The binder, an antibody Fv, covered a surface of a NifU family protein from Eubacteriales made up of two largely hydrophobic helical stretches and the loop leading into the second.

Target sequence: MTDKVSAVIERIRPLLQKEGKDLRLVDVNDQGIVLVRLEGDCKKCPVSAATLKLVVENLLTKEIEGINKVIGI

Starting design: VH: EVQLVESGGGVVQPGRSLRLSCAASGFTFSDHFMHWVRQAPGRGLEWVAVIDFLGGSTHYVDSVKGRFTISRDNSKNTLYLQMNSLRAEDTAVYFCASSDSILGGYIDYWGQGTLVTVSS VL: DIQMTQSPSSLSASVGDRVTITCRASQSIGSYLNWYQQKPGKAPNLLIFAASSLQSGVPSRFSGSGSGTEFTLTISSLQPEDFAAYYCLQEQDLPLTFGQGTRLEIK

This is the structural model for those sequences.
Amino acid sequence: MTDKVSAVIERIRPLLQKEGKDLRLVDVNDQGIVLVRLEGDCKKCPVSAATLKLVVENLLTKEIEGINKVIGI
Amino acid sequence: EVQLVESGGGVVQPGRSLRLSCAASGFTFSDHFMHWVRQAPGRGLEWVAVIDFLGGSTHYVDSVKGRFTISRDNSKNTLYLQMNSLRAEDTAVYFCASSDSILGGYIDYWGQGTLVTVSS
Amino acid sequence: DIQMTQSPSSLSASVGDRVTITCRASQSIGSYLNWYQQKPGKAPNLLIFAASSLQSGVPSRFSGSGSGTEFTLTISSLQPEDFAAYYCLQEQDLPLTFGQGTRLEIK
């Protein structure tokens, strides 16, 4: 499960890196909860944890059985 | 210059439907998350719905789930809100708004709104 | 859902006054808080994003501070064009939620 989650995260990272941001997988637990961290320093780069989590959560739940929720720090 | 222009508002009876449109220009529409935000007369702002840049992911405030559908046509630079089973409490000015990043950003551009009135 | 409680609901002030508006979140939202100004009959305009970052073109008399659950918007010396409604918005989680607004009026 962690390997599949990591692969999905790696597909998103280039899009964030264009904006001076990055996304790091912190943990995946046995209840299908994925913890991610948004990283980067971007003075003009907008930040909305809500919409980023929406995209990541939708991709993970669509592609990986057993994923229930994405949370961020 | 960024522009968001809403249309399709009007006066309708409860239980009827309306479809709102928002024409976007001055930015790469397909790189932005799009939102609908509404404001009842004399009241505060209420977020209604969001759609991601390709239209794959959506989310709604609970009061409109099952009745409203947000959609987009990136070939026409247009955002839509299909509003079914309208209720008096849906009466509001509806604003189109955008987040200026392809993977999420804060809402920063707004249209001037279109008025929807639901009354008998 | 994250509830945003904004205070005061209305405020009367004079040109030149220092004004502070507060938002409290029902749970931690980190720094994912924006401030908007709305003049009558117009769309909102973004003032502050990420709790304290000033949007381009916004006068430096506006500032934001706070993190977690308590946030403030400060206008250091009120100008005639600042009489408007002000809203906070959290972008930590969906649904996005606004404070109920603060109407700033001429005394």

Residues were numbered sequentially along each chain. All structures and effects were computed by prediction and comparison of modelled interfaces, not measured.

Initially, VH F33 rested on target T51 and V55, VH I102 and L103 on target L15, and VH D100 and Y106 on target P46. VL E91 and Q92 hydrogen-bonded within target S48 to K53, and VL D93 formed a salt bridge with that lysine. Each step mutated the best design so far, called the template.

## Step 1: VL F49L and L94Y

Our model estimated that VL F49L with L94Y diminished binding. Framework residue F49 had only grazed target K43, whereas L94, in CDR-L3, had lain against target A50 and L54. Tyrosine may have been too bulky there, but the variant could not be placed reliably.

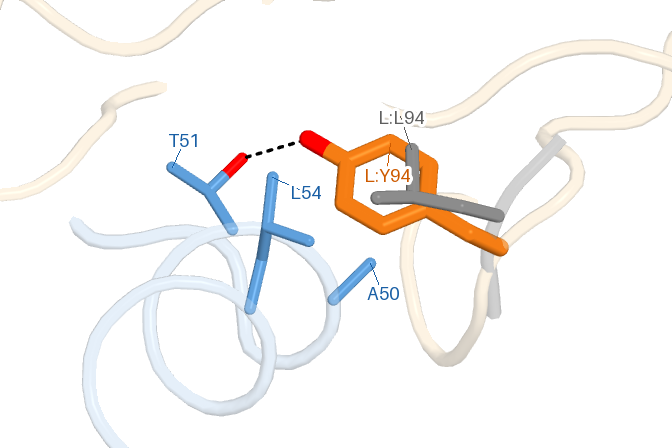
VL L94Y near target A50, T51 and L54, with the old side chain gray, the new one orange and target residues blue. Here and below, any dashes link polar atoms that lie close in one sampled model; the description keeps to bonds found in a majority of the models.

## Step 2: VH Y106F and VL E91R

For this binder, VH Y106F with VL E91R was predicted to hinder binding severely. Y106 had touched target P46, and E91 had hydrogen-bonded to target S48. No dependable pose emerged, but the long, positive arginine seemed a likelier cause than the lost hydroxyl.

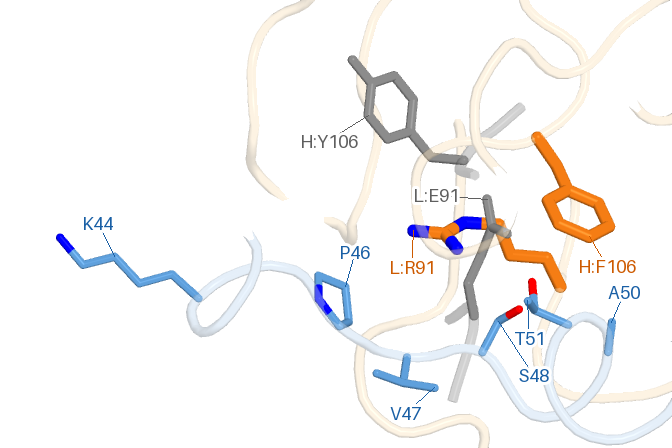
VL E91R and VH Y106F around target P46, V47, S48 and A50.

## Step 3: VH G105Y, VL Y32E and L94Y

In our computational screen, VH G105Y with VL Y32E and L94Y was predicted to weaken binding. Rings replaced a glycine skimming the target loop and the leucine on target A50 and L54, while a charge replaced the ring covering target V47 to A49. With the pose uncertain, any could have been responsible.

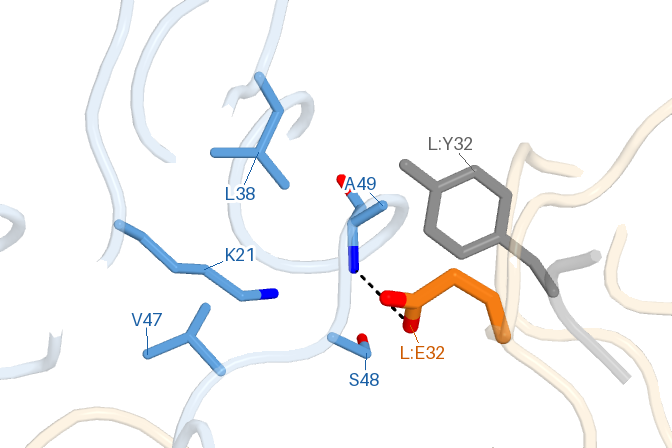
VL Y32E beside target V47, S48 and A49.

## Step 4: VH S57A and L103Y

VH S57A with L103Y improved predicted binding. In CDR-H2, alanine gave up serine's hydrogen bond to target N58 but still touched L54 and N58. In CDR-H3, tyrosine kept leucine's contacts with target L15 and L16 and reached I12 and V55, while VL F49 settled against target P46. Wider hydrophobic coverage plausibly explained the gain, although neither mutation was tested alone. This became the template.

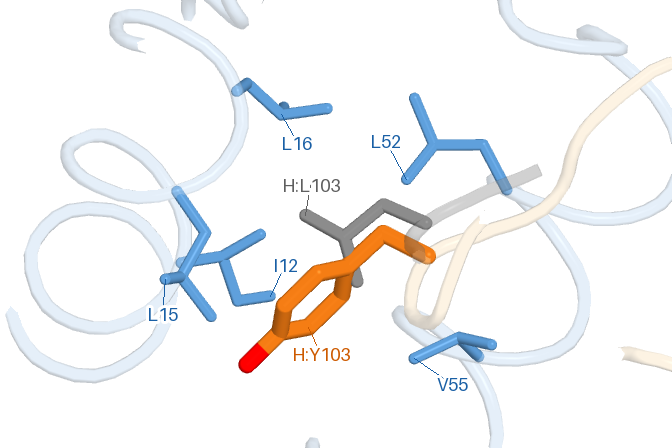
VH L103Y among target I12, L15, L16 and V55.

## Step 5: VL E91D

Our model estimated that VL E91D reduced binding. Aspartate preserved the backbone hydrogen bonds with target S48, A49 and A50 but lost glutamate's additional bond to S48, probably because it was one methylene shorter.

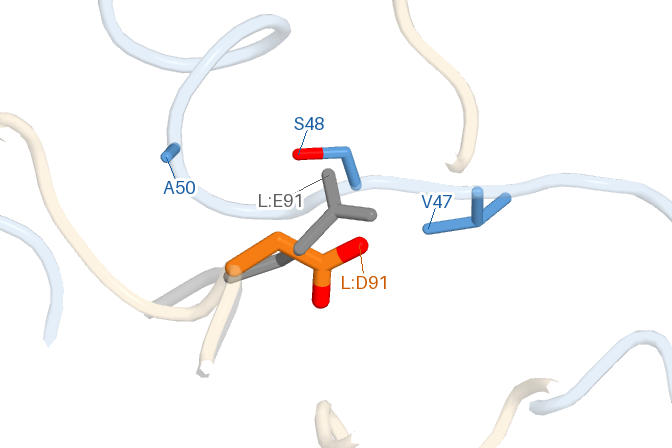
VL E91D beside target V47, S48 and A50.

## Step 6: VH G104Y, VL S53L and L96R

For this binder, VH G104Y with VL S53L and L96R was expected to hinder binding greatly. G104 had lain lightly along the target between P46 and L52, L96 had brushed target A50, and S53 had no stable partner. The new binding geometry was unresolved, so the loss could not be assigned.

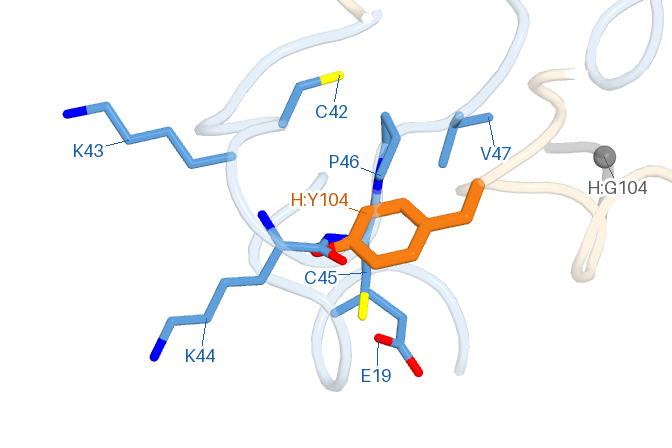
VH G104Y, laid onto the template's pose, near target E19 and C42 to V47.

## Step 7: VL E91D and L94Q

In our screen, VL E91D with L94Q was predicted to weaken binding sharply. The pair shortened the side chain bonded to target S48 and set a polar amide where leucine had met target A50 and L54. No reliable complex was obtained.

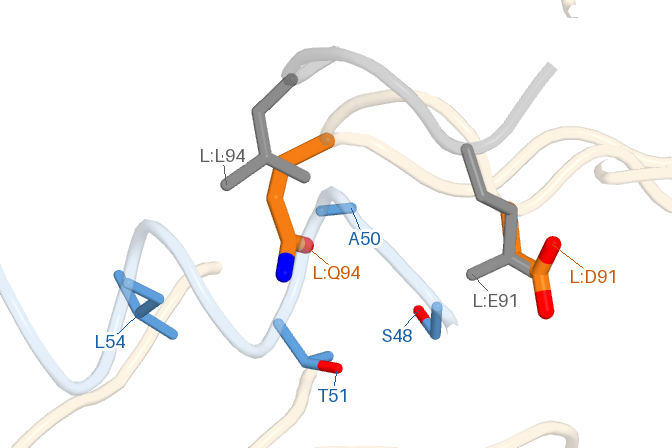
VL E91D and L94Q near target S48, A50, T51 and L54.

## Step 8: VH A57V, T58S and VL E91L

VH A57V and T58S with VL E91L weakened computed binding and left the pose in doubt. A57 had touched target L54 and N58, and T58 had just reached L54. Leucine could not supply glutamate's side-chain hydrogen bond to target S48, one possible cause.

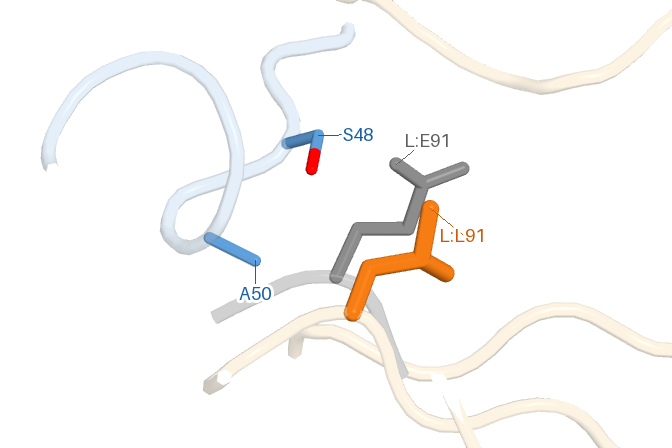
VL E91L beside target S48 and A50.

## Step 9: VL L94Q

Our model estimated that VL L94Q alone greatly diminished binding. Although the variant could not be positioned with confidence, the result suggested that target A50 and L54 needed a nonpolar partner. This mutation could also have accounted for much of the loss in step 7.

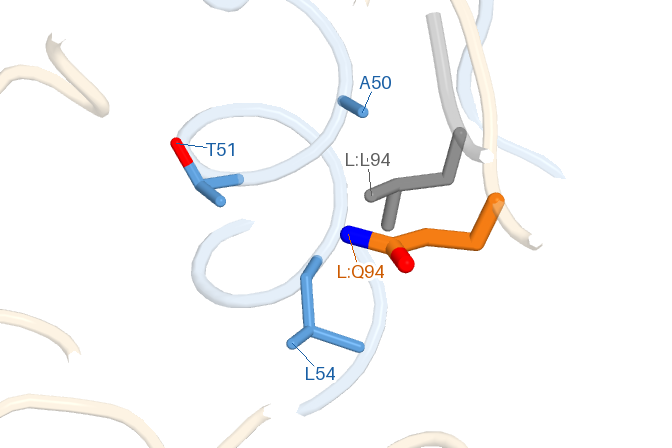
VL L94Q near target A50, T51 and L54.

## Step 10: VH G105N and VL Y32F

For this binder, VH G105N with VL Y32F was predicted to hinder binding. Asparagine pressed on target P46, where glycine had lightly touched P46 to S48 and T51. In CDR-L1, phenylalanine retained target V47 and A49 and added S48. These contacts did not explain the decline.

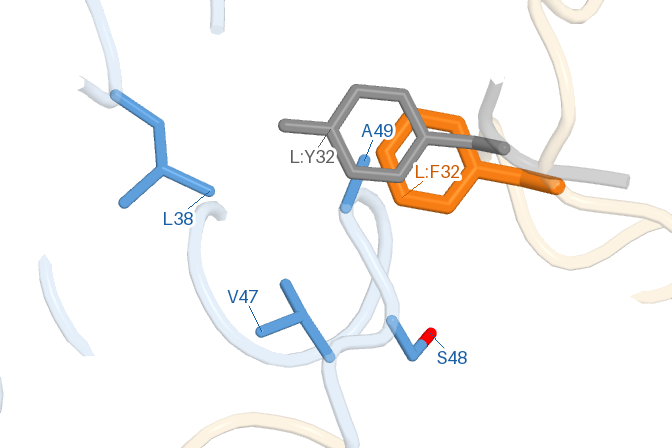
VL Y32F beside target V47, S48 and A49.

## Step 11: VH G56D and VL E91D

In our screen, VH G56D with VL E91D was predicted to leave binding about unchanged, and the template was retained. D91 again lost a hydrogen bond to target S48, while D56, like glycine, only skirted target N58 and K62. Attraction to that lysine may have offset the loss, although no salt bridge appeared.

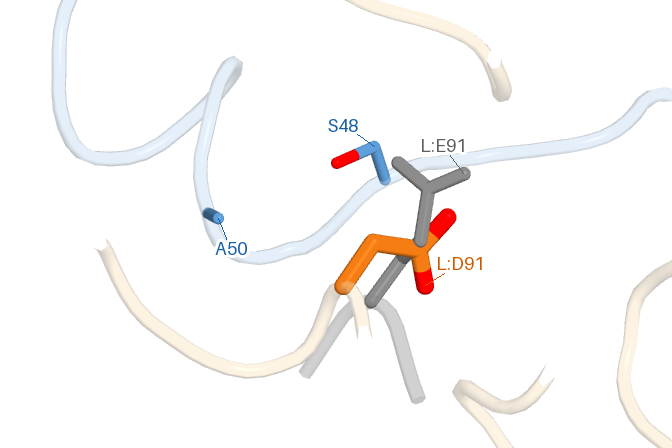
VL E91D beside target S48 and A50.

## Step 12: VL L96T

VL L96T weakened predicted binding. Leucine had made marginal contact with target A50, and the smaller, more polar threonine made no consistent contact. Leucine may also have supported the neighbouring CDR-L3 residues.

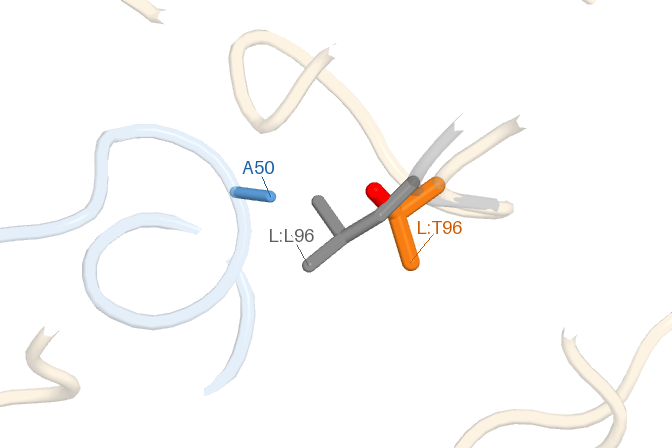
VL L96T near target A50.

## Step 13: VH G104W, VL Y32R and S53Y

Our model estimated that VH G104W with VL Y32R and S53Y diminished binding. Tryptophan engaged target L16, V47, T51, L52 and V55 and formed a backbone hydrogen bond with S48. R32 bonded to the target V47 backbone, and Y53 to that of K44. However, VH Y103 lost target L15, and the VL ring on target V47 was gone; either might have outweighed the additions.

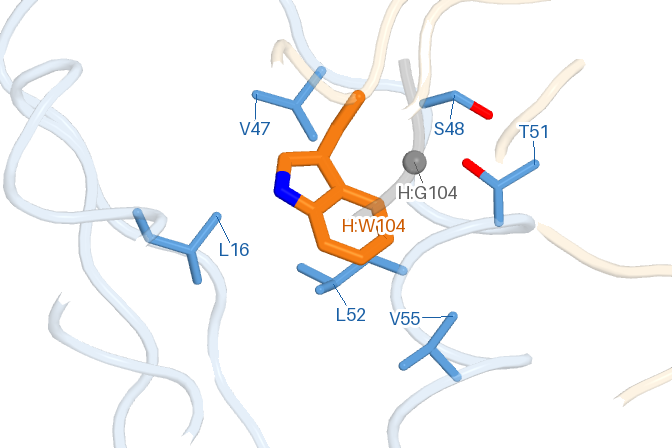
VH G104W among target L16, V47, T51, L52 and V55.

## Step 14: VH G56D, I102S and G104F

For this binder, VH G56D, I102S and G104F together were predicted to help binding. Phenylalanine nestled among target L15, L16, L52 and V55 and made a backbone hydrogen bond with S48, although VL E91 lost its backbone bond to that serine. D56 stayed peripheral, and neither residue at VH 102 held a contact. Filling the hydrophobic space left by glycine was the likeliest explanation, though not isolated. All three mutations entered the template.

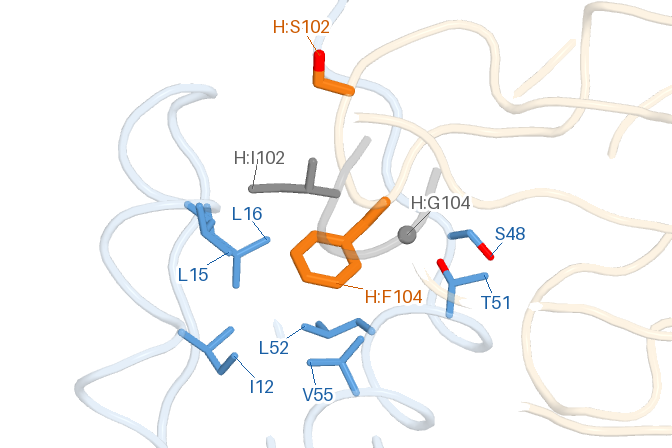
VH G104F and I102S near target L15, L16, L52 and V55.

## Step 15: VH Y106I

In our screen, VH Y106I was predicted to strengthen binding, and it was kept. Tyrosine had touched target P46 and V47 and hydrogen-bonded to the V47 backbone. Isoleucine lay against P46 and S48 and bonded to P46 backbone to backbone, suggesting that a compact side chain let the two loops fit more closely.

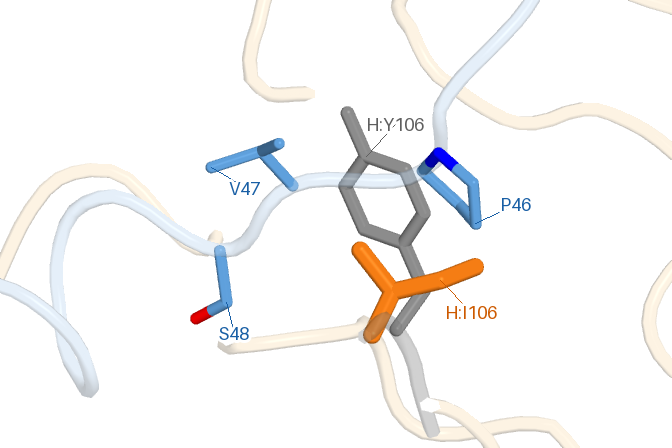
VH Y106I beside target P46, V47 and S48.

## The resulting design

The best design overall carried VH G56D, S57A, I102S, L103Y, G104F and Y106I, with VL unchanged. Its predicted binding far exceeded that of the start. In its confidently modelled interface, VH D56 formed a salt bridge with target K62, and VH Y103 lay against target L15 and E19.

Final design: VH: EVQLVESGGGVVQPGRSLRLSCAASGFTFSDHFMHWVRQAPGRGLEWVAVIDFLGDATHYVDSVKGRFTISRDNSKNTLYLQMNSLRAEDTAVYFCASSDSSYFGIIDYWGQGTLVTVSS VL: DIQMTQSPSSLSASVGDRVTITCRASQSIGSYLNWYQQKPGKAPNLLIFAASSLQSGVPSRFSGSGSGTEFTLTISSLQPEDFAAYYCLQEQDLPLTFGQGTRLEIK

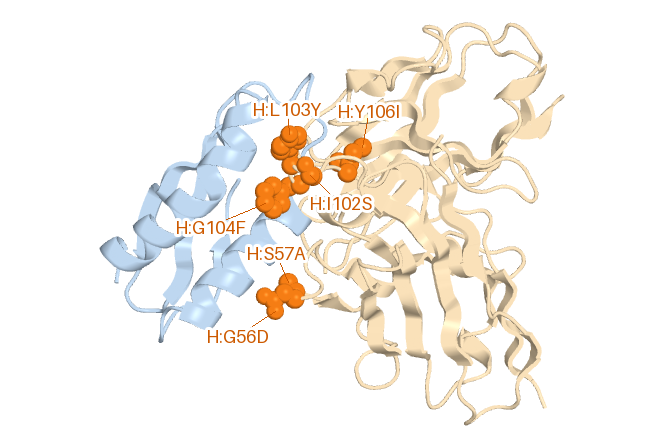
The final complex, with the target pale blue, the binder pale orange and side chains differing from the start as orange spheres.

The predictions favored designs with aromatic residues at VH 103 and 104, phenylalanine at the latter, over the hydrophobic patch of target I12, L15, L16, L52 and V55. They preferred isoleucine to tyrosine at VH 106 against target P46, glutamate at VL 91 for hydrogen bonding to target S48, and leucine at VL 94 and 96 near target A50. Acidic residues at VL 93 and VH 56 complemented target K53 and K62, although neither was tested alone. The clearest changes to avoid were a polar residue at VL 94 or 96 and a shorter acid at VL 91. Replacing VL Y32 or VH G105 was also disfavored, though only ever in combination with other mutations.